A tryptophan one place from the end of the target, BH1601 protein, sits at the centre of this site, where loops from both chains of an antibody Fv gather around it. Every structure and outcome here is computed, and none has been confirmed by experiment.

Target sequence: MGQVQATTELFQWLNEQTDLTSYQIDLVDGFVFMLKKIKHHGHIRLTAPDTIHPRFWKCHDRTFGYRLMKGNRRRPAHLYKFYFDVAKVEGLLHIHKQSVSLSDKGFQFLTYSKEIQLDRLCHHIWM

Starting design: VH: EVQLVQSGAEVKKPGASVKVSCKASGYDFITSNIHWVRQAPGQGLEWIGGILPALNMAKYRQKFQGRVTMTADTSTSTVYMELSSLRSEDTAVYYCARQDLVKSSDGIIRGFDVWGQGTLVTVSS VL: DVQVTQSPSSLSASVGDRVTITCRSSQSLLYYNGKSLLSWYLHKPGKAPQLLIYEASKRASGVPDRFSGSGSGTDFTLTISSLQPEDFATYYCMQSYSPLRTFGQGTKVEIK

Modelled complex:
């Protein structure tokens, strides 16, 4: 059974953002972008259990102006681990031995309003 | 030592507002939520709402929606709860309480593990 | 909304008695990590509430081992194996499965 764990690093990074109201929107948009990218490619390769290839997240950094995957980082940064953990627990992904793809729940999630998407994402922080 | 220290007792007239403070110390303020719980005379505990300081995000029970505002000041490690349009049934002791969000050596404590001392708010004509 | 209901509303007991209090939820509190998100609190007049049990069965730090929690899903029990004089209080369960927390109505434990 999967578990969502937020880390001290995640909360420190969140607190350092200059506009927290705008960041709530960016937080959801980043999560949705991850799902849309998986949908677009059909499936995305894993380099280890529950670990998407670092190049996927470097692309995410470029899109959102983050520097979370700086250097030759092999493991996902705190935000990207949080995103994957939530997607797994919510059943939004089919996780195979060497790849992930979007599940039917994942396709449905993309049709929800931004308010519902944010609520579902942040629910796991409030627990 | 982890502590939550609340502001002092308040006496208010109906229709006024009250703002209660809750200052945290002894831990990293942004790694927890702060919740507000009240107890009116002869009544049980009632959850009002909570705030996640790291995202400046608050959630409120429906019955308080529109009358309550929770804010956080990370520079002073303080949470505020403001309740407006006060009525006599708002007379209660108001508590702030911490929910830890991160893993420690004891794991994640999924409950309200630290409480403030309480603030009596009296609403009378 | 997730509702939790306690039973009994009050009880009288003697020092040394075994006391049980139940809490029933309107829906399952089982979270994806396999834990039921129910906690128990002790509250005395003039004092702040005190966390006793979280995740249905985990004892909070410093809580005597005469306090135990059990149950999962929708049905939960707080047990005090041998009531002590300092255990006179009102006990509350609370669900945290929803971000919108809900307390039970309370169970007042009085000495005979």
């Amino acid at each position: 059974m999967g578990q969502v764990q937020a880390t001290t690093e995640l909360f420190q990074w969140l607190n350092e953002q200059t506009d927290l109201t705008s960041y709530q929107i960016d937080l959801v948009d980043g999560f949705v972008f991850m799902l849309k990218k998986i949908k677009h490619h059909g499936h995305i390769r894993l380099t280890a259990p529950d670990t998407i290839h670092p190049r996927f997240w470097k692309c995410h950094d470029r899109t959102f102006g983050y520097r979370l995957m700086k250097g030759n980082r092999r493991r996902p940064a705190h935000l990207y681990k949080f995103y994957f953990d939530v997607a797994k627990v919510e059943g939004l992904l089919h996780i195979h031995k060497q790849s992930v793809s979007l599940s039917d729940k994942g396709f449905q999630f993309l049709t929800y309003s931004k308010e519902i998407q944010l609520d579902r994402l942040c629910h796991h922080i409030w627990m | 030592e982890v502590q939550l220290v609340q502001s002092g007792a308040e006496v208010k007239k109906p229709g006024a507002s009250v703002k209660v403070s809750c200052k945290a110390s002894g831990y990293d303020f942004i790694t927890s939520n702060i919740h507000w719980v009240r107890q009116a005379p002869g009544q049980g505990l009632e959850w009002i709402g909570g705030i996640l300081p790291a995202l400046n995000m608050a959630k409120y029970r429906q019955k308080f929606q529109g009358r309550v505002t929770m804010t956080a000041d990370t520079s002073t490690s303080t949470v505020y709860m403001e309740l407006s349009s006060l009525r006599s049934e708002d007379t209660a002791v108001y508590y702030c309480a911490r929910q830890d969000l991160v893993k420690s050596s004891d794991g994640i404590i999924r409950g309200f593990d630290v409480w403030g001392q309480g603030t009596l708010v009296t609403v009378s004509s | 909304d997730v509702q939790v209901t306690q039973s009994p509303s009050s009880l009288s007991a003697s020092v040394g008695d075994r006391v049980t209090i139940t809490c029933r939820s309107s829906q399952s509190l089982l979270y994806y990590n396999g834990k039921s998100l129910l906690s128990w609190y002790l509250h005395k007049p003039g004092k702040a509430p005190q966390l006793l049990i979280y995740e249905a069965s985990k004892r909070a730090s410093g809580v005597p081992d005469r306090f135990s929690g059990s149950g999962s899903g929708t049905d939960f029990t707080l047990t005090i194996s041998s009531l002590q004089p300092e255990d006179f209080a009102t006990y509350y369960c609370m669900q945290s499965y929803s971000p919108l927390r809900t307390f039970g109505q309370g169970t007042k434990v009085e000495i005979k």

Binder residues carry H: for the heavy chain or L: for the light chain, each numbered sequentially. Target residues, such as that tryptophan, W126, have no prefix.

## Round 1: H:M57L

It seems from the prediction that the H:M57L variant binds about as strongly as the starting design. In CDR-H2, the flexible methionine lies against Q24, L118, C122 and W126, while the shorter, branched leucine reaches only C122. Hydrogen bonds elsewhere shift away from H123 and H124 and toward W126, so gains may offset losses. The methionine stays.

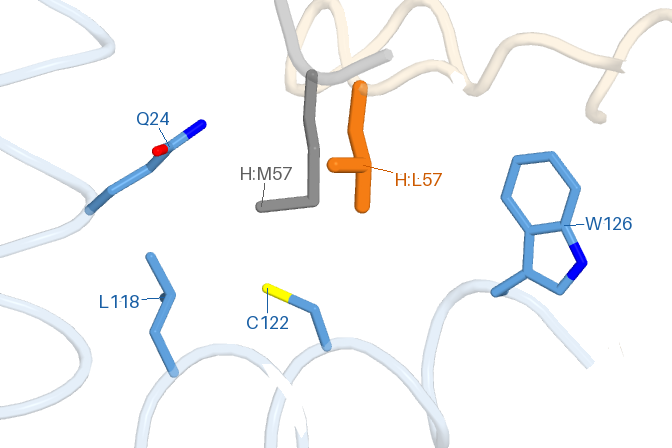
Close-up of H:M57L, with the old side chain in gray, the new one in orange and target residues Q24, L118, C122 and W126 in blue. Throughout, dashed lines are the polar contacts of just the one model drawn; the text follows the consensus of the predictions, so the two can differ.

## Round 2: H:H35G

Per the modelling, H:H35G appears to be neutral. This CDR-H1 histidine rests against W126, and glycine, having no side chain, makes no lasting contact. Other residues still surround the tryptophan, which may be why the histidine is not missed. The edit is not kept.

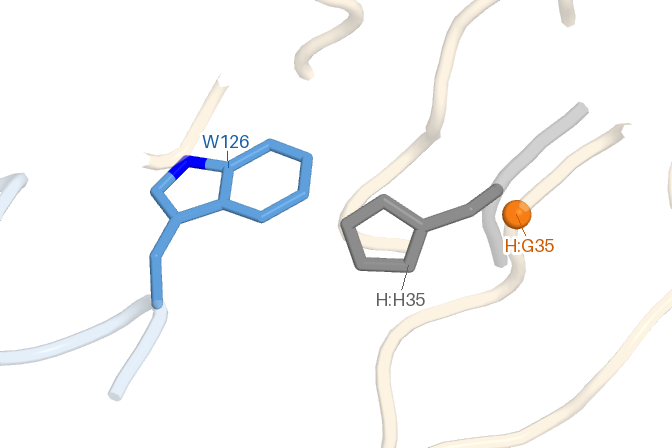
Close-up of H:H35G with target residue W126.

## Round 3: H:L55Y

According to the prediction, the H:L55Y variant binds far worse than the best design so far. The CDR-H2 leucine nestles against L14 and Y23 while its backbone hydrogen-bonds to Q24. With tyrosine, the binder cannot be placed reliably, so there are no new contacts to read. A large ring with a polar tip plausibly does not fit against these helices.

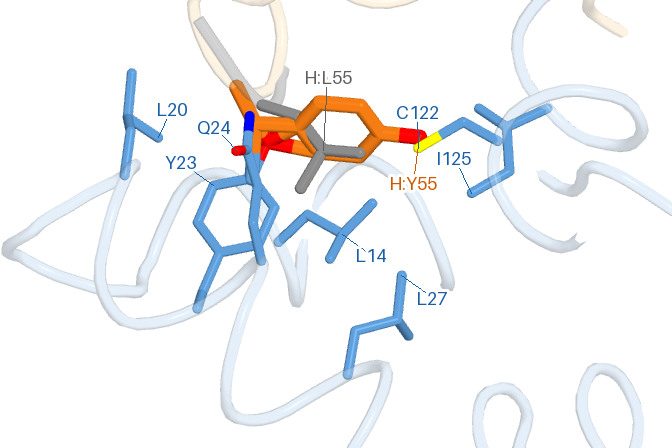
Close-up of H:L55Y with target residues including L14, Y23 and Q24.

## Round 4: L:N33Y

With L:N33Y in the binder, predicted binding is likely on par with the best design so far. The CDR-L1 asparagine touches Q3, and tyrosine extends that contact to G2. The target's N-terminal loop apparently has room for a ring but offers little in return, so the asparagine stays.

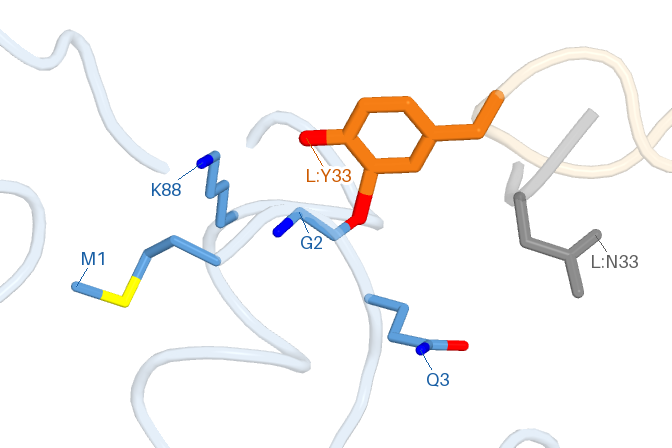
Close-up of L:N33Y with target residues M1, G2, Q3 and K88.

## Round 5: H:P53L + L:Y32D

In the presence of H:P53L + L:Y32D, predicted binding appears enhanced, and both edits are carried forward. The CDR-H2 proline only grazes L20, and its replacement has no steady contact. In CDR-L1, aspartate keeps the tyrosine's contact with V89 but gives up H124. Elsewhere, H:T31 meets F11, H:N33 hydrogen-bonds to the backbone of I125, and H:M57 leaves W126. The benefit may come from loops settling differently, but neither edit can be credited alone.

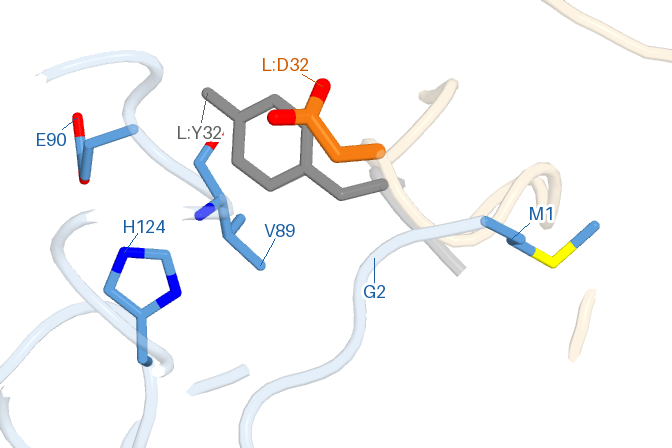
Close-up of L:Y32D with target residues including G2, V89 and H124.

## Round 6: L:Y31V

It seems that the L:Y31V variant, as modelled, binds far less strongly than the best design so far. This CDR-L1 tyrosine lies against V89, H124 and M127 and hydrogen-bonds to H124. Valine holds none of them, and neighbouring L:D32 loses V89 too. The position seems to need the reach of a ring, its polar hydroxyl, or both.

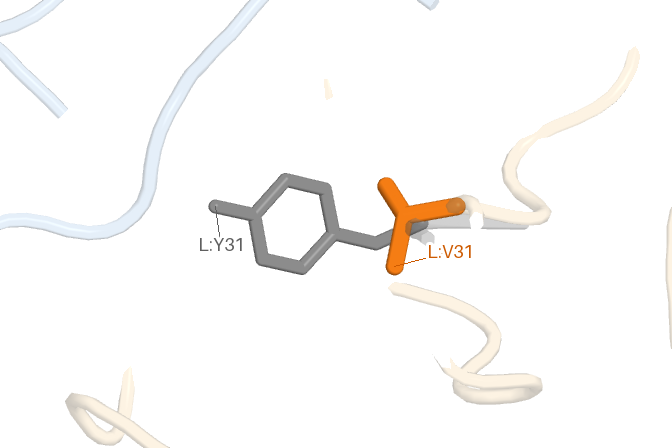
Close-up of L:Y31V, with the old binder laid onto the new pose.

## Round 7: L:L37K + L:P99L

Per the computation, L:L37K + L:P99L appears to compromise binding severely. Beforehand, L:L37 in CDR-L1 touches M127, and L:P99 in CDR-L3 sits against H123 and W126. Afterward, no trustworthy arrangement of the complex emerges. A charge beside the nonpolar methionine side chain could be costly, as could losing proline's rigidity, but this round cannot separate the two.

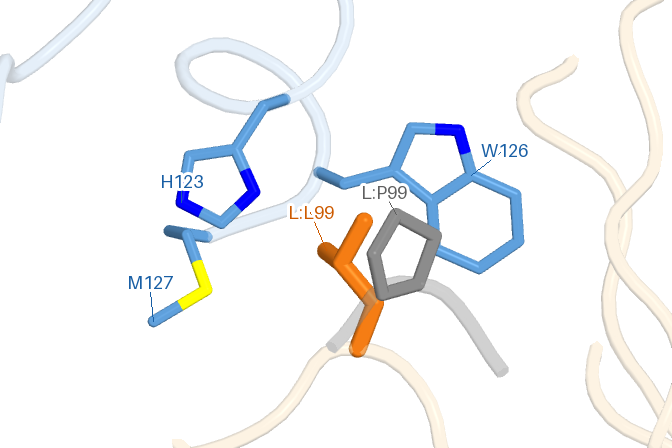
Close-up of L:P99L with target residues H123, W126 and M127.

## Round 8: L:Y97F + L:P99L

According to the prediction, the L:Y97F + L:P99L variant binds worse than the best design so far. Both CDR-L3 positions keep their partners. Phenylalanine, like tyrosine, touches M127 and bonds to H123 through its own backbone, while leucine still meets H123 and W126. Although H:N33 loses its bond to I125, the contacts do little to explain the decline.

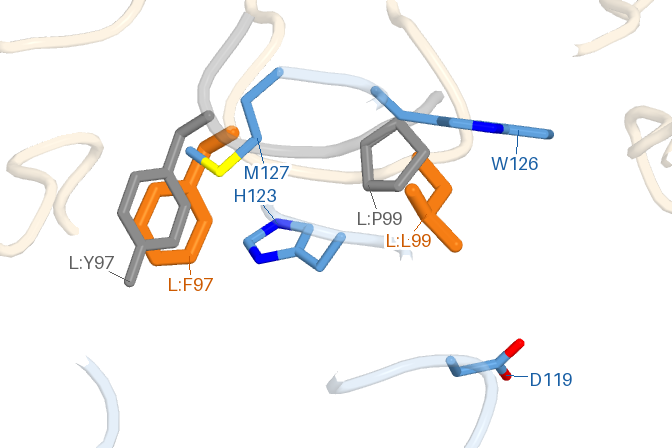
Close-up of L:Y97F + L:P99L with target residues D119, H123, W126 and M127.

## Round 9: L:P99L

L:P99L alone is predicted to make a poorer binder than the best design so far. Leucine retains H123 and W126, reaches D119 and adds a hydrogen bond from its backbone to W126, while the bond from H:N33 to I125 again disappears. Added contacts therefore need not help. Proline restricts the backbone and may hold CDR-L3 in a useful shape. This edit could account for round 8, whereas the larger drop in round 7 suggests that L:L37K adds harm in that pairing.

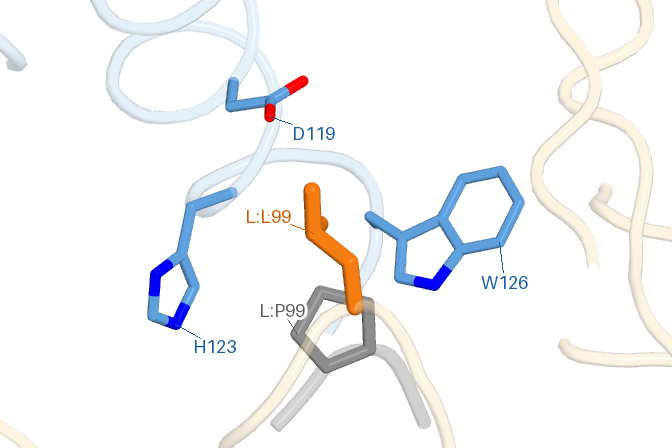
Close-up of L:P99L with target residues D119, H123 and W126.

## Round 10: H:D28E

In the presence of H:D28E, modelled binding appears unaffected. The CDR-H1 aspartate hydrogen-bonds to Q12, whereas the longer glutamate only brushes T8 and Q12. A bond at the rim of an interface competes with water and may be worth little. The aspartate stays.

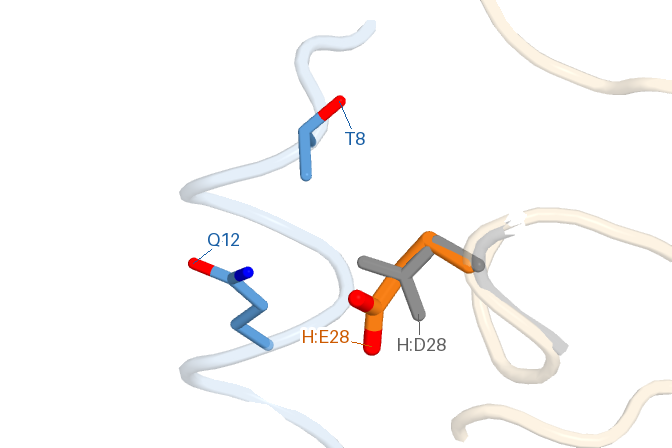
Close-up of H:D28E with target residues T8 and Q12.

## Round 11: H:N33A

It seems from the prediction that the H:N33A variant binds more strongly than the best design so far, and the edit is kept. The CDR-H1 asparagine touches W126 and bonds to the backbone of I125, while alanine has no lasting contact. The contacts do not explain the gain. Perhaps burying a polar amide costs more than its bond repays, or a smaller residue relieves crowding. The result also cautions against blaming rounds 8 and 9 on that lost bond.

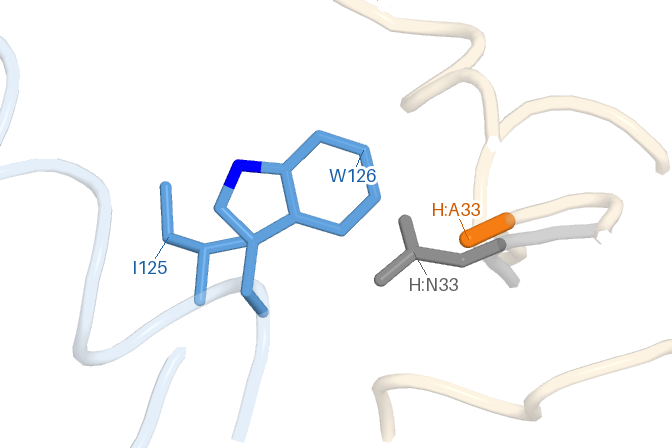
Close-up of H:N33A with target residues I125 and W126.

## Round 12: L:R101E

Per the modelling, L:R101E appears to weaken binding greatly. The CDR-L3 arginine hydrogen-bonds to the backbone of W126, and glutamate finds no steady partner. H:Q99 also loses its bond to W126, and the salt bridge between H:K59 and D119 breaks. Arginine can donate a hydrogen bond to a backbone oxygen, which a negatively charged glutamate cannot, and this may underlie the wider disruption.

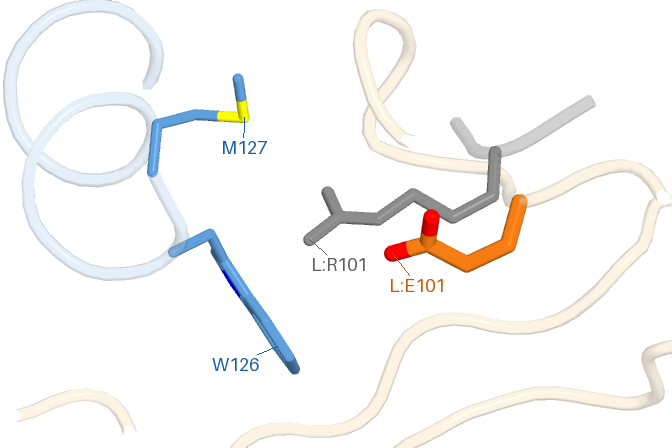
Close-up of L:R101E with target residues W126 and M127.

## Round 13: H:L55I + H:L101Y

According to the prediction, the H:L55I + H:L101Y variant binds far worse than the best design so far. Isoleucine preserves the contacts with L14 and Q24 and adds Y23. In CDR-H3, tyrosine keeps the leucine's hold on F11 and I125, spreads onto W126 and M127, and bonds to the W126 backbone, which H:Q99 releases. The ring may crowd this region, or isoleucine's branching near the backbone may fit poorly. Either edit, or both, could be responsible.

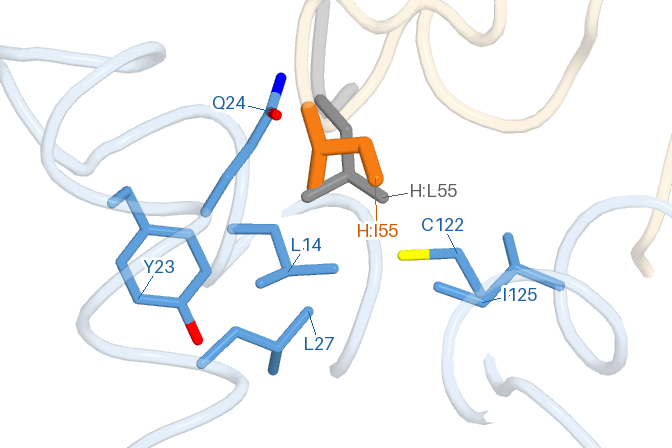
Close-up of H:L55I with target residues including L14, Y23 and Q24.

## Round 14: H:K103R

H:K103R is predicted to make a better binder than the best design so far, and it is carried forward. The CDR-H3 lysine has no stable partner, but arginine pairs backbone to backbone with A6 and hydrogen-bonds to the backbone of H124. Its long side chain and broad, hydrogen-donating tip may help it link the two ends of the target chain. Meanwhile, H:Q99 switches from the backbone of W126 to that of M127, H:R110 lets go of M127, and L:D32 gains a backbone bond with G2.

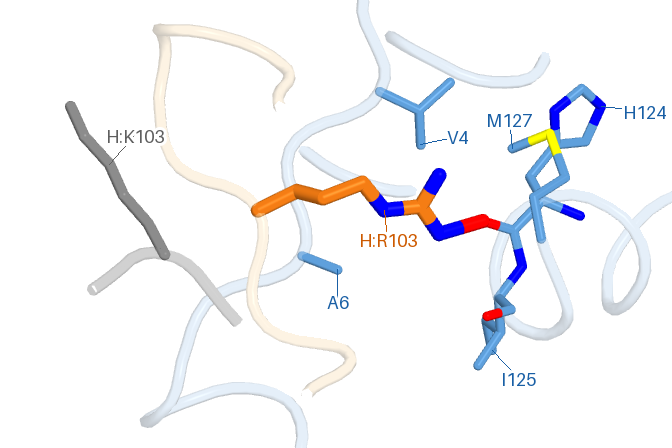
Close-up of H:K103R, with the old binder laid onto the new pose and target residues including A6, H124 and M127.

## Round 15: H:D106N + L:R101L

In the presence of H:D106N + L:R101L, computed binding appears sharply diminished. In CDR-H3, the aspartate only skims Q3, while asparagine bonds to it through its own backbone. In CDR-L3, leucine loses the arginine's bond to W126, and the salt bridge from H:K59 to D119 breaks again. The edits are not separated here, but the likeness to round 12 points to the missing arginine, even without a reversed charge.

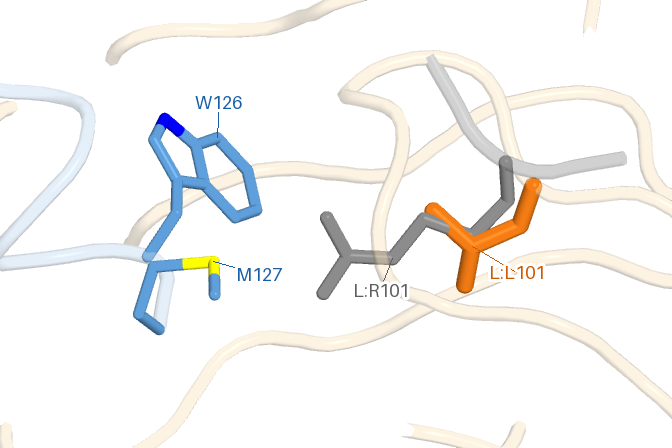
Close-up of L:R101L with target residues W126 and M127.

## The best design and what the target wants

The best design overall carries H:N33A + H:P53L + H:K103R + L:Y32D. It is predicted to bind far better than the start, and its interface is modelled with confidence.

Final design: VH: EVQLVQSGAEVKKPGASVKVSCKASGYDFITSAIHWVRQAPGQGLEWIGGILLALNMAKYRQKFQGRVTMTADTSTSTVYMELSSLRSEDTAVYYCARQDLVRSSDGIIRGFDVWGQGTLVTVSS VL: DVQVTQSPSSLSASVGDRVTITCRSSQSLLYDNGKSLLSWYLHKPGKAPQLLIYEASKRASGVPDRFSGSGSGTDFTLTISSLQPEDFATYYCMQSYSPLRTFGQGTKVEIK

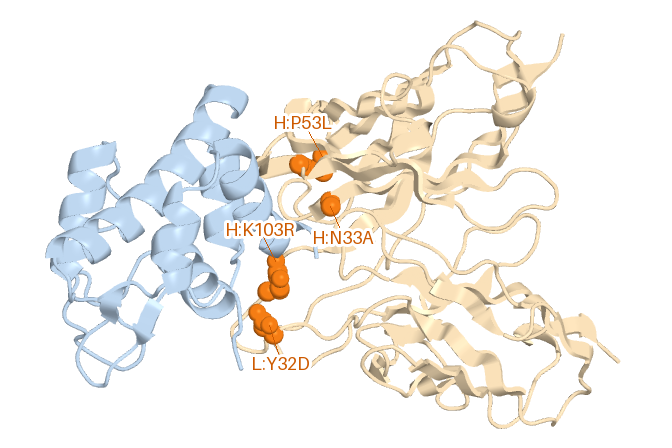
The whole final complex, with the target in pale blue, the binder in pale orange and the side chains that differ from the start as orange spheres.

The predictions favor a binder that encloses the stretch from H123 to M127 and offers hydrogen-bond donors to its backbone. The clearest preferences are arginine at L:101 for W126, arginine at H:103 for H124, tyrosine at L:31 against H124 and M127, and proline at L:99 beside H123 and W126. At H:33, small, nonpolar alanine is preferred to asparagine. H:L53 and L:D32 are supported only as a pair.

On the neighbouring helices, the predictions favor keeping medium-sized nonpolar side chains: H:L55 against L14 and Y23 and, less certainly, H:L101 against F11. Positions H:28, H:35, H:57 and L:33 each tolerate the one replacement tried.

The changes to avoid are removing the donor at L:101, shrinking L:Y31, trading L:P99 for leucine and putting a bulky ring at H:55. Extra contacts alone are a poor guide, since several variants add them with no gain in predicted binding.